Researcher: The target is the transcriptional regulator MraZ: MALFLSTFVNKVDKKGRVSVPAPFRTALAEQPYAGILAYRSLHGPWIEAAGIDRLQKFSDELEQLDPDRPEEAERYTLLSTLLGETYQLAWDEGGRVLLPQPLLDYAGIGEEAAFVGQGKHFLIRDPSQQRAIVEATIASRLEAKKSKDSPPKAPSPGRD

The starting minibinder is: MTEDEEAAALSAEISAHLDKIREGSRKGDKAAVKKYGPKAKKVADELAEALSKSTSPNKKFWEFLLRLGRLQVRYYEEKAAQ

A model of the two together, with the target as the first chain:
């Protein structure tokens, strides 16, 4: 299973080409496909990307969902749309992928892109957006520590 | 050409047809999927045939990309029909 850690910022050229960080390419070395699988995030205006193994898990989950059950139908539609809208982005000999314009527009990416490791996948964001999200997260945590004798509960583990 | 090199080439060809379908879909051009969908399906059938004979340890990865490609052609065909 691929493991993506740390944050790297790389230049995006006028055509939309950007280096995938060497550590992320190394994390994908076991798959025979020299590239990433990328899609528009459903959690905000950025790109999510991963290897074949993670997208295989989404496909396997989709096969286990019953779209006729009301509690499963929304998840079924979400995964079907996600898989249908996934881009296969091969990297060149220099490790660069061409980000399609729809992905660049969705993420608001201009001349630089932040590659943000998330463990089993990574994000591709505008660097100023990444800084803003990190700053907001830190501020929210510090505000929570001011509010009561009891610290807040650990964050919920339910994020996908 | 190795089994993996052949699978990669066929998978890349499917992806190239899907790129044309996506470009047309963004412009509202329903003819693009009618033109390129059958081409992608033909290449998908070729990849399926190659994989049916494969002993590569990477067979499972290529089979997933095949399934994804077929799913995506169907996804765009259904969008164009709406």
């Amino acid at each position: 299973m691929a493991l993506f850690l740390s944050t790297f910022v790389n230049k995006v050229d006028k055509k939309g080409r950007v280096s995938v960080p060497a550590p992320f390419r190394t994390a994908l070395a076991e798959q025979p496909y020299a590239g990433i699988l990328a899609y528009r995030s459903l959690h905000g205006p950025w790109i999510e990307a991963a290897g074949i193994d993670r997208l295989q898990k989404f496909s396997d989950e989709l096969e286990q969902l019953d779209p006729d059950r009301p509690e499963e139908a929304e998840r079924y539609t979400l995964l079907s749309t996600l898989l249908g809208e996934t881009y296969q982005l091969a990297w060149d000999e220099g490790g660069r992928v061409l980000l399609p314009q729809p992905l660049l527009d969705y993420a608001g990416i201009g001349e630089e892109a932040a590659f943000v490791g998330q463990g089993k996948h990574f994000l591709i964001r505008d660097p100023s957006q990444q800084r803003a999200i990190v700053e907001a997260t830190i501020a929210s945590r510090l505000e929570a520590k001011k509010s009561k004798d009891s610290p807040p509960k650990a964050p919920s583990p339910g994020r996908d | 050409m190795t089994e993996d090199e052949e699978a990669a080439a066929l998978s890349a060809e499917i992806s190239a047809h899907l790129d044309k379908i996506r470009e047309g879909s963004r412009k509202g051009d329903k003819a693009a999927v009618k033109k390129y969908g059958p081409k992608a399906k033909k290449v998908a059938d070729e990849l399926a045939e190659a994989l049916s004979k494969s002993t590569s340890p990477n067979k499972k990865f290529w089979e997933f990309l095949l399934r994804l490609g077929r799913l995506q052609v169907r996804y765009y065909e259904e969008k164009a029909a709406q």

Modeller: All structures and effects on binding here are computed predictions, not measurements.

Researcher: How does the binder fare with L65W and Y75S?

Modeller: The pair is predicted to be very damaging. Trp65 keeps leucine's contacts with target Tyr33 and Ile52 and adds Leu37 and Gln88. Ser75, however, gives up tyrosine's packing against target Gly84 and Glu85 and its hydrogen bond to Glu85. That loss may outweigh the gain, though either mutation could be responsible.

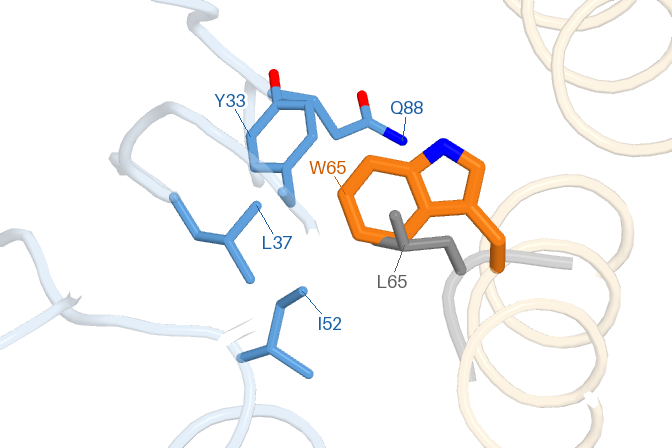
L65W beside target Tyr33, Leu37, Ile52 and Gln88, with the old side chain gray, the new one orange and target residues blue. Here and below, any dashes link polar atoms that lie close in one sampled model; only those that persist from model to model count as bonds in the text.

Researcher: What about R22W, W62V and Q72Y?

Modeller: This mutant ranks far worse than the start. It cannot be placed reliably, so its contacts are unknown. In the start, binder Arg22 and Gln72 hydrogen-bond to the target backbone, and Trp62 rests on target Pro32. Bulky rings may fit poorly at those backbone sites.

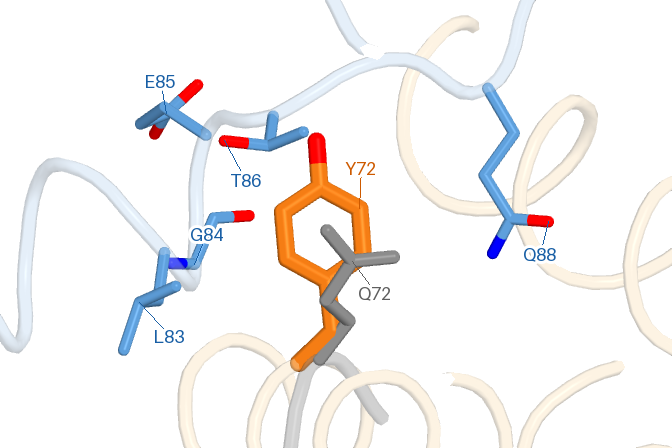
Q72Y overlaid on the earlier pose, near target Leu83, Gly84 and Thr86.

Researcher: And Y75L alone?

Modeller: It is expected to hurt. Leucine only grazes target Gly84 and cannot hydrogen-bond to target Glu85, which also loses its links to binder Tyr76 and Lys79. Tyrosine seems to organize this polar patch.

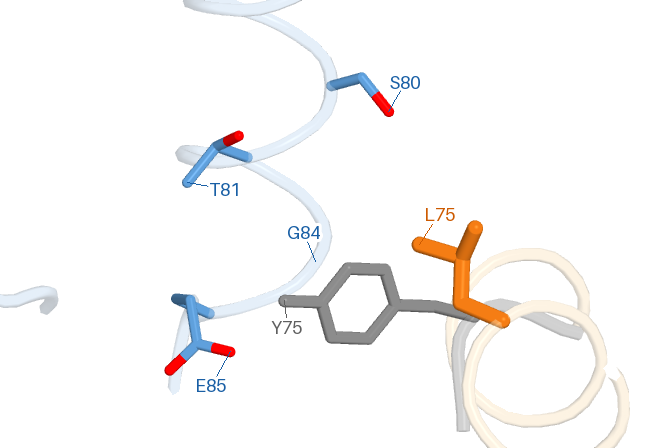
Y75L with target Ser80, Thr81, Gly84 and Glu85.

Researcher: What do R22F and Q72S do?

Modeller: Together they rank worse. Phe22 lies against target Tyr87 and Pro100 but lacks arginine's hydrogen bond to the Thr86 backbone. Ser72 bonds to the target backbone at Gly84 and Thr86, whereas glutamine reaches Leu83 and Thr86. Longer polar side chains may suit this stretch.

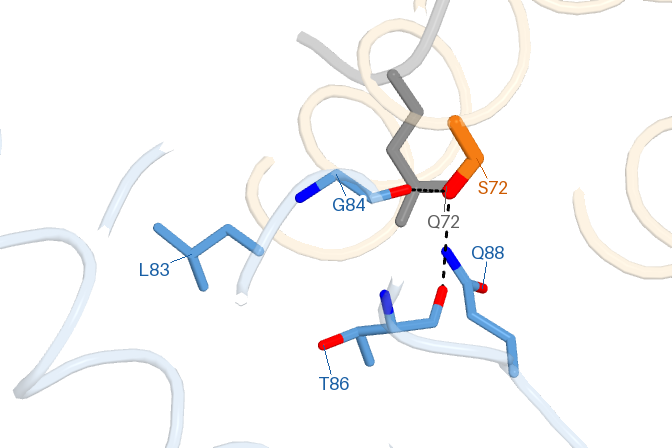
Q72S with target Leu83, Gly84, Thr86 and Gln88.

Researcher: How about Y76L?

Modeller: It is predicted to be advantageous and becomes the running best. Tyrosine's hydrogen bond to target Glu85 disappears, and leucine makes no lasting contact, so the interface doesn't explain the gain. Leucine's preference for helices might contribute.

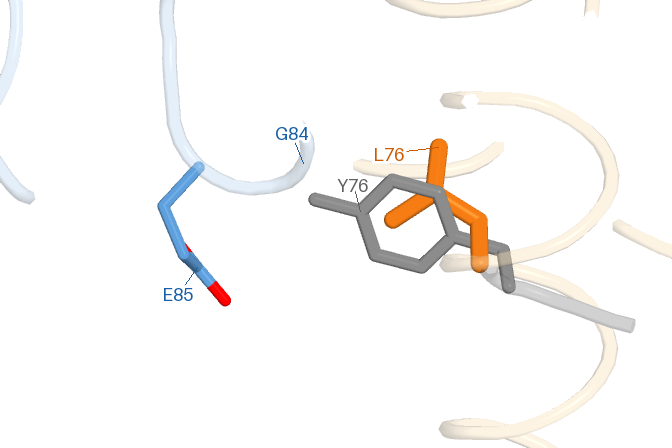
Y76L near target Gly84 and Glu85.

Researcher: With Leu76 kept, what about R22I, W62I and Q72Y?

Modeller: They are expected to hurt badly. No dependable binding arrangement emerges. The original residues meet target Tyr87, Pro32 and the backbone of Leu83 and Thr86, so the mutations may disturb several footholds at once.

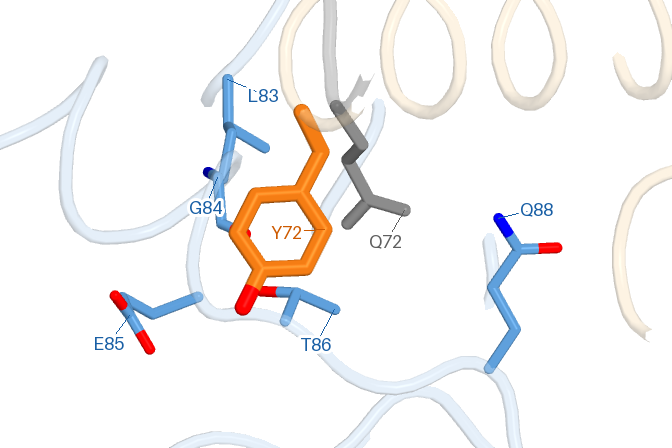
Q72Y superimposed on the earlier pose, beside target Leu83, Glu85 and Thr86.

Researcher: And R22H, L71M and K79M?

Modeller: That mutant ranks far worse. His22 stays against target Tyr87 and adds a hydrogen bond to it, while Met71 preserves contact with target Leu83. Neutral Met79 loses the salt bridge to target Glu85, a plausible cost that isn't tested separately.

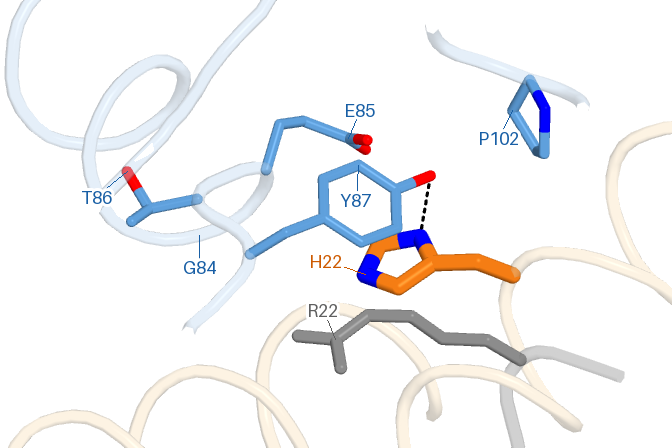
R22H with target Thr86, Tyr87 and Pro102.

Researcher: What happens with S11N and F61D?

Modeller: They are expected to help, and both join the running best. Asn11 hydrogen-bonds to target Gln88, which the shorter serine hardly reaches. Asp61 retains phenylalanine's contacts with target Pro32 and Ile52 but drops Gln31. The new bond may drive the gain, though either mutation could.

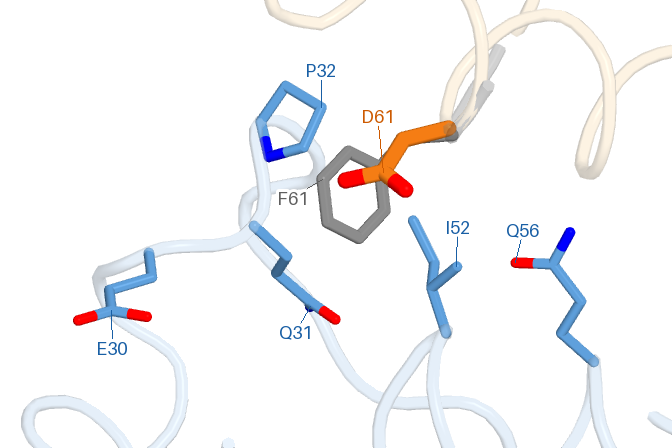
F61D with target Gln31, Pro32 and Ile52.

Researcher: What about L68I with Y75F?

Modeller: The pair is predicted to be damaging. Ile68 keeps target Leu83 but loses Gln88. Phe75 packs much like tyrosine, yet has no hydroxyl to bond with target Glu85. Binder Lys79 also loses its salt bridge, and binder Arg22 and Gln72 lose bonds to the target backbone, suggesting a loosened polar network.

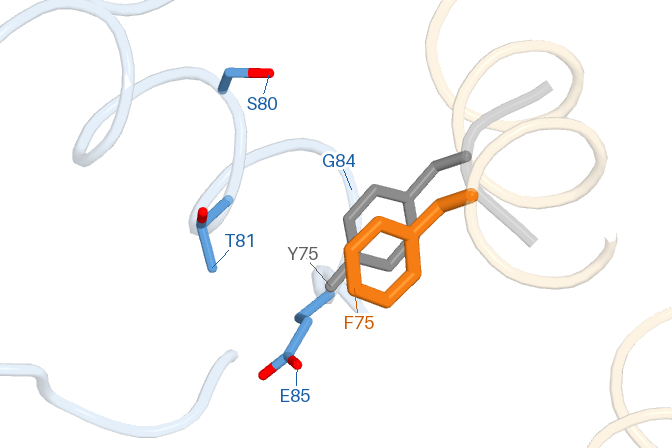
Y75F beside target Ser80, Thr81, Gly84 and Glu85.

Researcher: And N58G?

Modeller: It is predicted to be tolerated, ranking about level, so the running best keeps Asn58. Asparagine leans on target Pro32 while glycine merely brushes it, suggesting that this contact matters little.

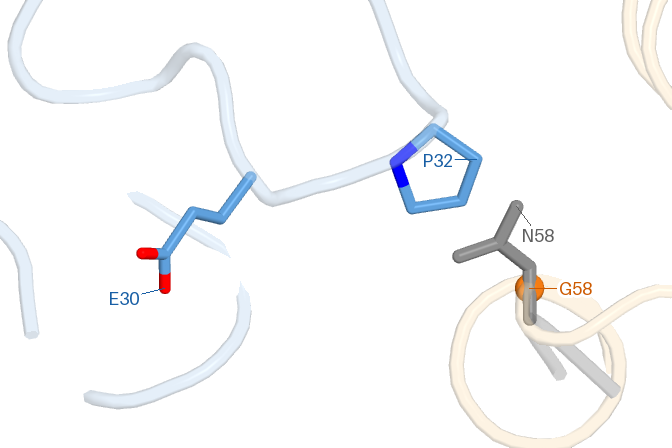
N58G near target Glu30 and Pro32.

Researcher: How do R22K, L68K and L71Q fare?

Modeller: They rank far worse. The mutant's placement is too uncertain to read contacts from. Both original leucines cover target Leu83, and charged or polar replacements probably suit that greasy surface poorly. Losing binder Arg22 may also matter.

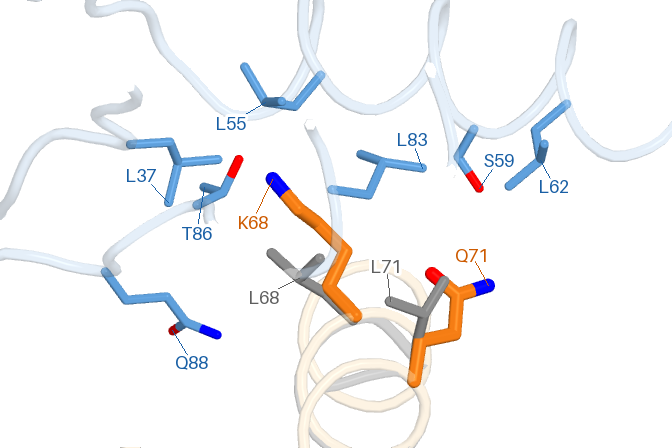
L68K and L71Q overlaid on the earlier pose, near target Leu55, Leu62 and Leu83.

Researcher: What about W62I and R67N?

Modeller: They are predicted to be very damaging. Ile62 still meets target Pro32, and Asn67 loses only a glancing contact with target Gln56. The contacts don't account for so large a drop.

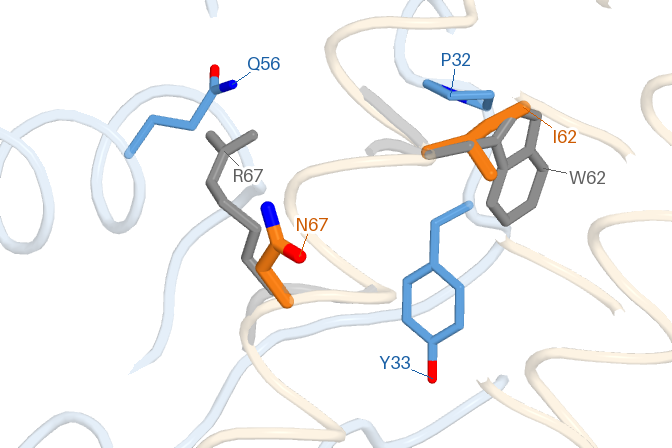
W62I and R67N with target Pro32, Tyr33 and Gln56.

Researcher: And F64Y with L65F?

Modeller: This mutant ranks about the same and isn't carried forward. Tyr64 keeps target Ile52 and Gln56 but trades Leu55 and Ser59 for Asp60. Phe65 retains leucine's partners and adds target Gln88. The region apparently accommodates these larger side chains without net benefit.

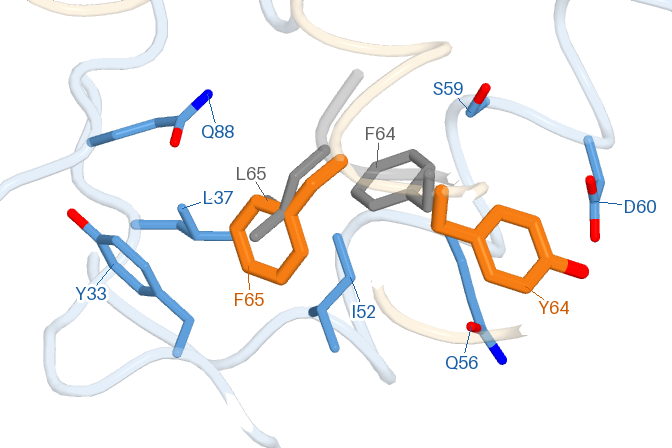
F64Y and L65F with target Tyr33, Ile52, Asp60 and Gln88.

Researcher: What do S15T, F64A and Y75L do?

Modeller: They are expected to hurt. Thr15, like serine, only skims target Gln88. Ala64 surrenders most of phenylalanine's packing along the target helix from Ile52 to Ser59, and Leu75 meets target Ser80 instead of Gly84 and Glu85. Since Y75L ranks worse alone, alanine's share is uncertain.

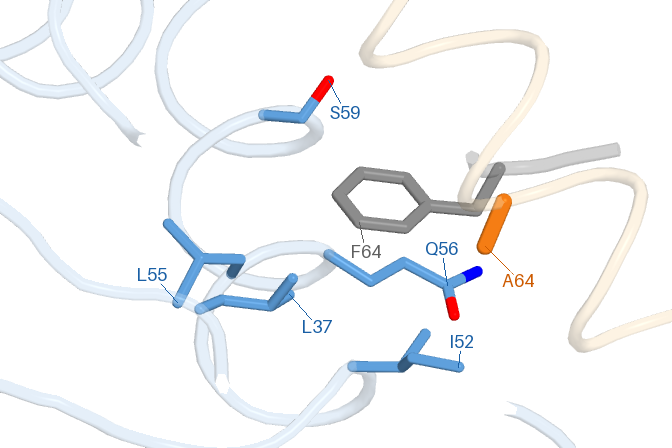
F64A with target Ile52, Leu55, Gln56 and Ser59.

Researcher: How about L65V, R67N and Y75R?

Modeller: The combination ranks worse. The shorter Val65 keeps target Ile52 and gains a backbone hydrogen bond to Gln88, but loses Tyr33 and Leu37. Asn67 has no persistent partner. Arg75 touches target Gly84 without pairing with Glu85, despite their opposite charges. The losses at binder positions 65 and 75 may both count.

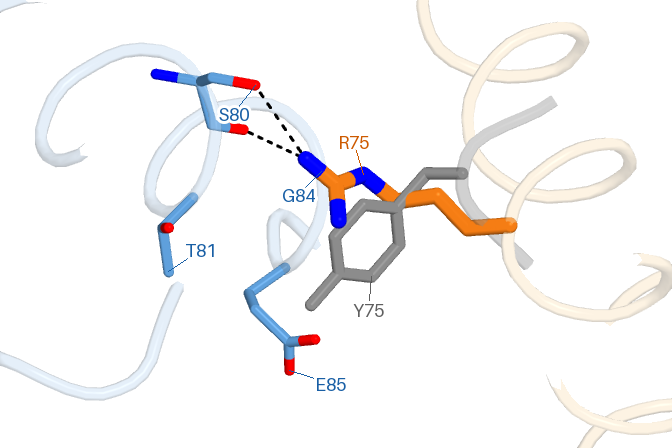
Y75R near target Ser80, Thr81, Gly84 and Glu85.

Researcher: And S15Q, G69S and L71F?

Modeller: They are predicted to be advantageous, and all enter the running best. Gln15 settles against target Gln88 and Ser69 hydrogen-bonds to it, where their predecessors scarcely reach. Phe71 extends leucine's contact with target Leu83 to Leu62, Ser80 and Gly84. Fuller coverage of both sites may explain the gain, but no mutation can be singled out.

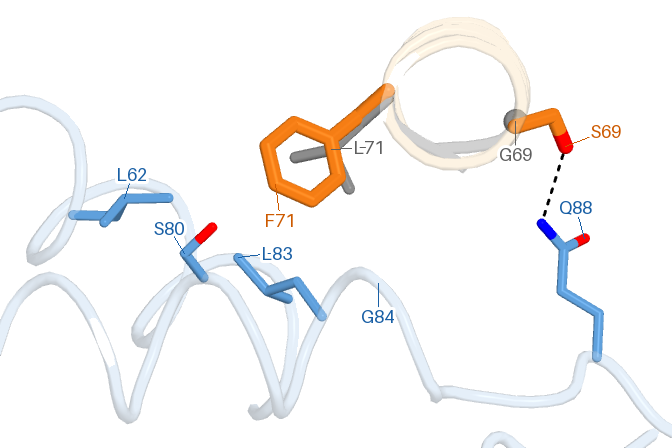
L71F and G69S with target Leu62, Ser80, Leu83, Gly84 and Gln88.

Researcher: What does R67K do?

Modeller: It is predicted to be tolerated, with no clear change, so Arg67 stays. Lysine replaces a faint contact at target Gln56 with a salt bridge to target Glu63. The cost of drawing those charges out of water may offset their attraction.

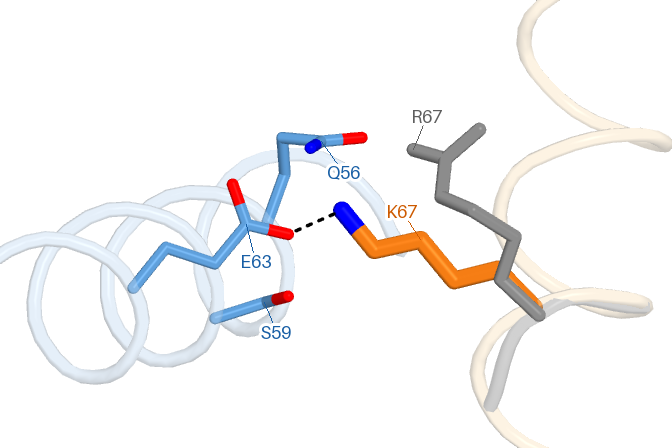
R67K with target Gln56, Ser59 and Glu63.

Researcher: Which design ranks best overall?

Modeller: The one carrying S11N, S15Q, F61D, G69S, L71F and Y76L. It ranks far better than the start, with a confidently predicted interface: MTEDEEAAALNAEIQAHLDKIREGSRKGDKAAVKKYGPKAKKVADELAEALSKSTSPNKKDWEFLLRLSRFQVRYLEEKAAQ

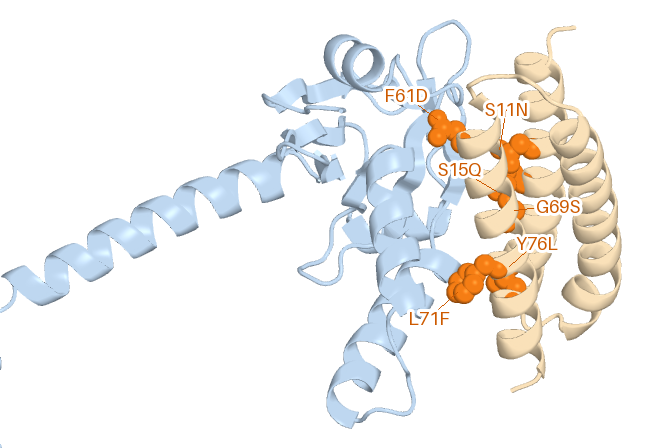
The final complex, with the target pale blue, the binder pale orange and side chains that differ from the start as orange spheres.

Researcher: What does this target want from a binder?

Modeller: The predictions favor a hydrophobic face on the binder's third helix: an aromatic ring at 64 against target Ile52, leucine or phenylalanine at 65 by target Tyr33 and Leu37, Leu68 and Phe71 over target Leu83, and Trp62 on target Pro32.

Around that face, they favor polar groups with enough reach. Binder Arg22 and Gln72 hydrogen-bond to the target backbone, binder Asn11, Gln15 and Ser69 surround target Gln88, and binder Tyr75 and Lys79 engage target Glu85. Binder position 76 ranks better as leucine than tyrosine, even without a contact.

They disfavor replacing binder Tyr75. Mutants that replace binder Arg22, Trp62, Gln72 or Lys79, shrink 64 or 65, or make 68 and 71 polar also rank worse, although those warnings rest on combined mutations.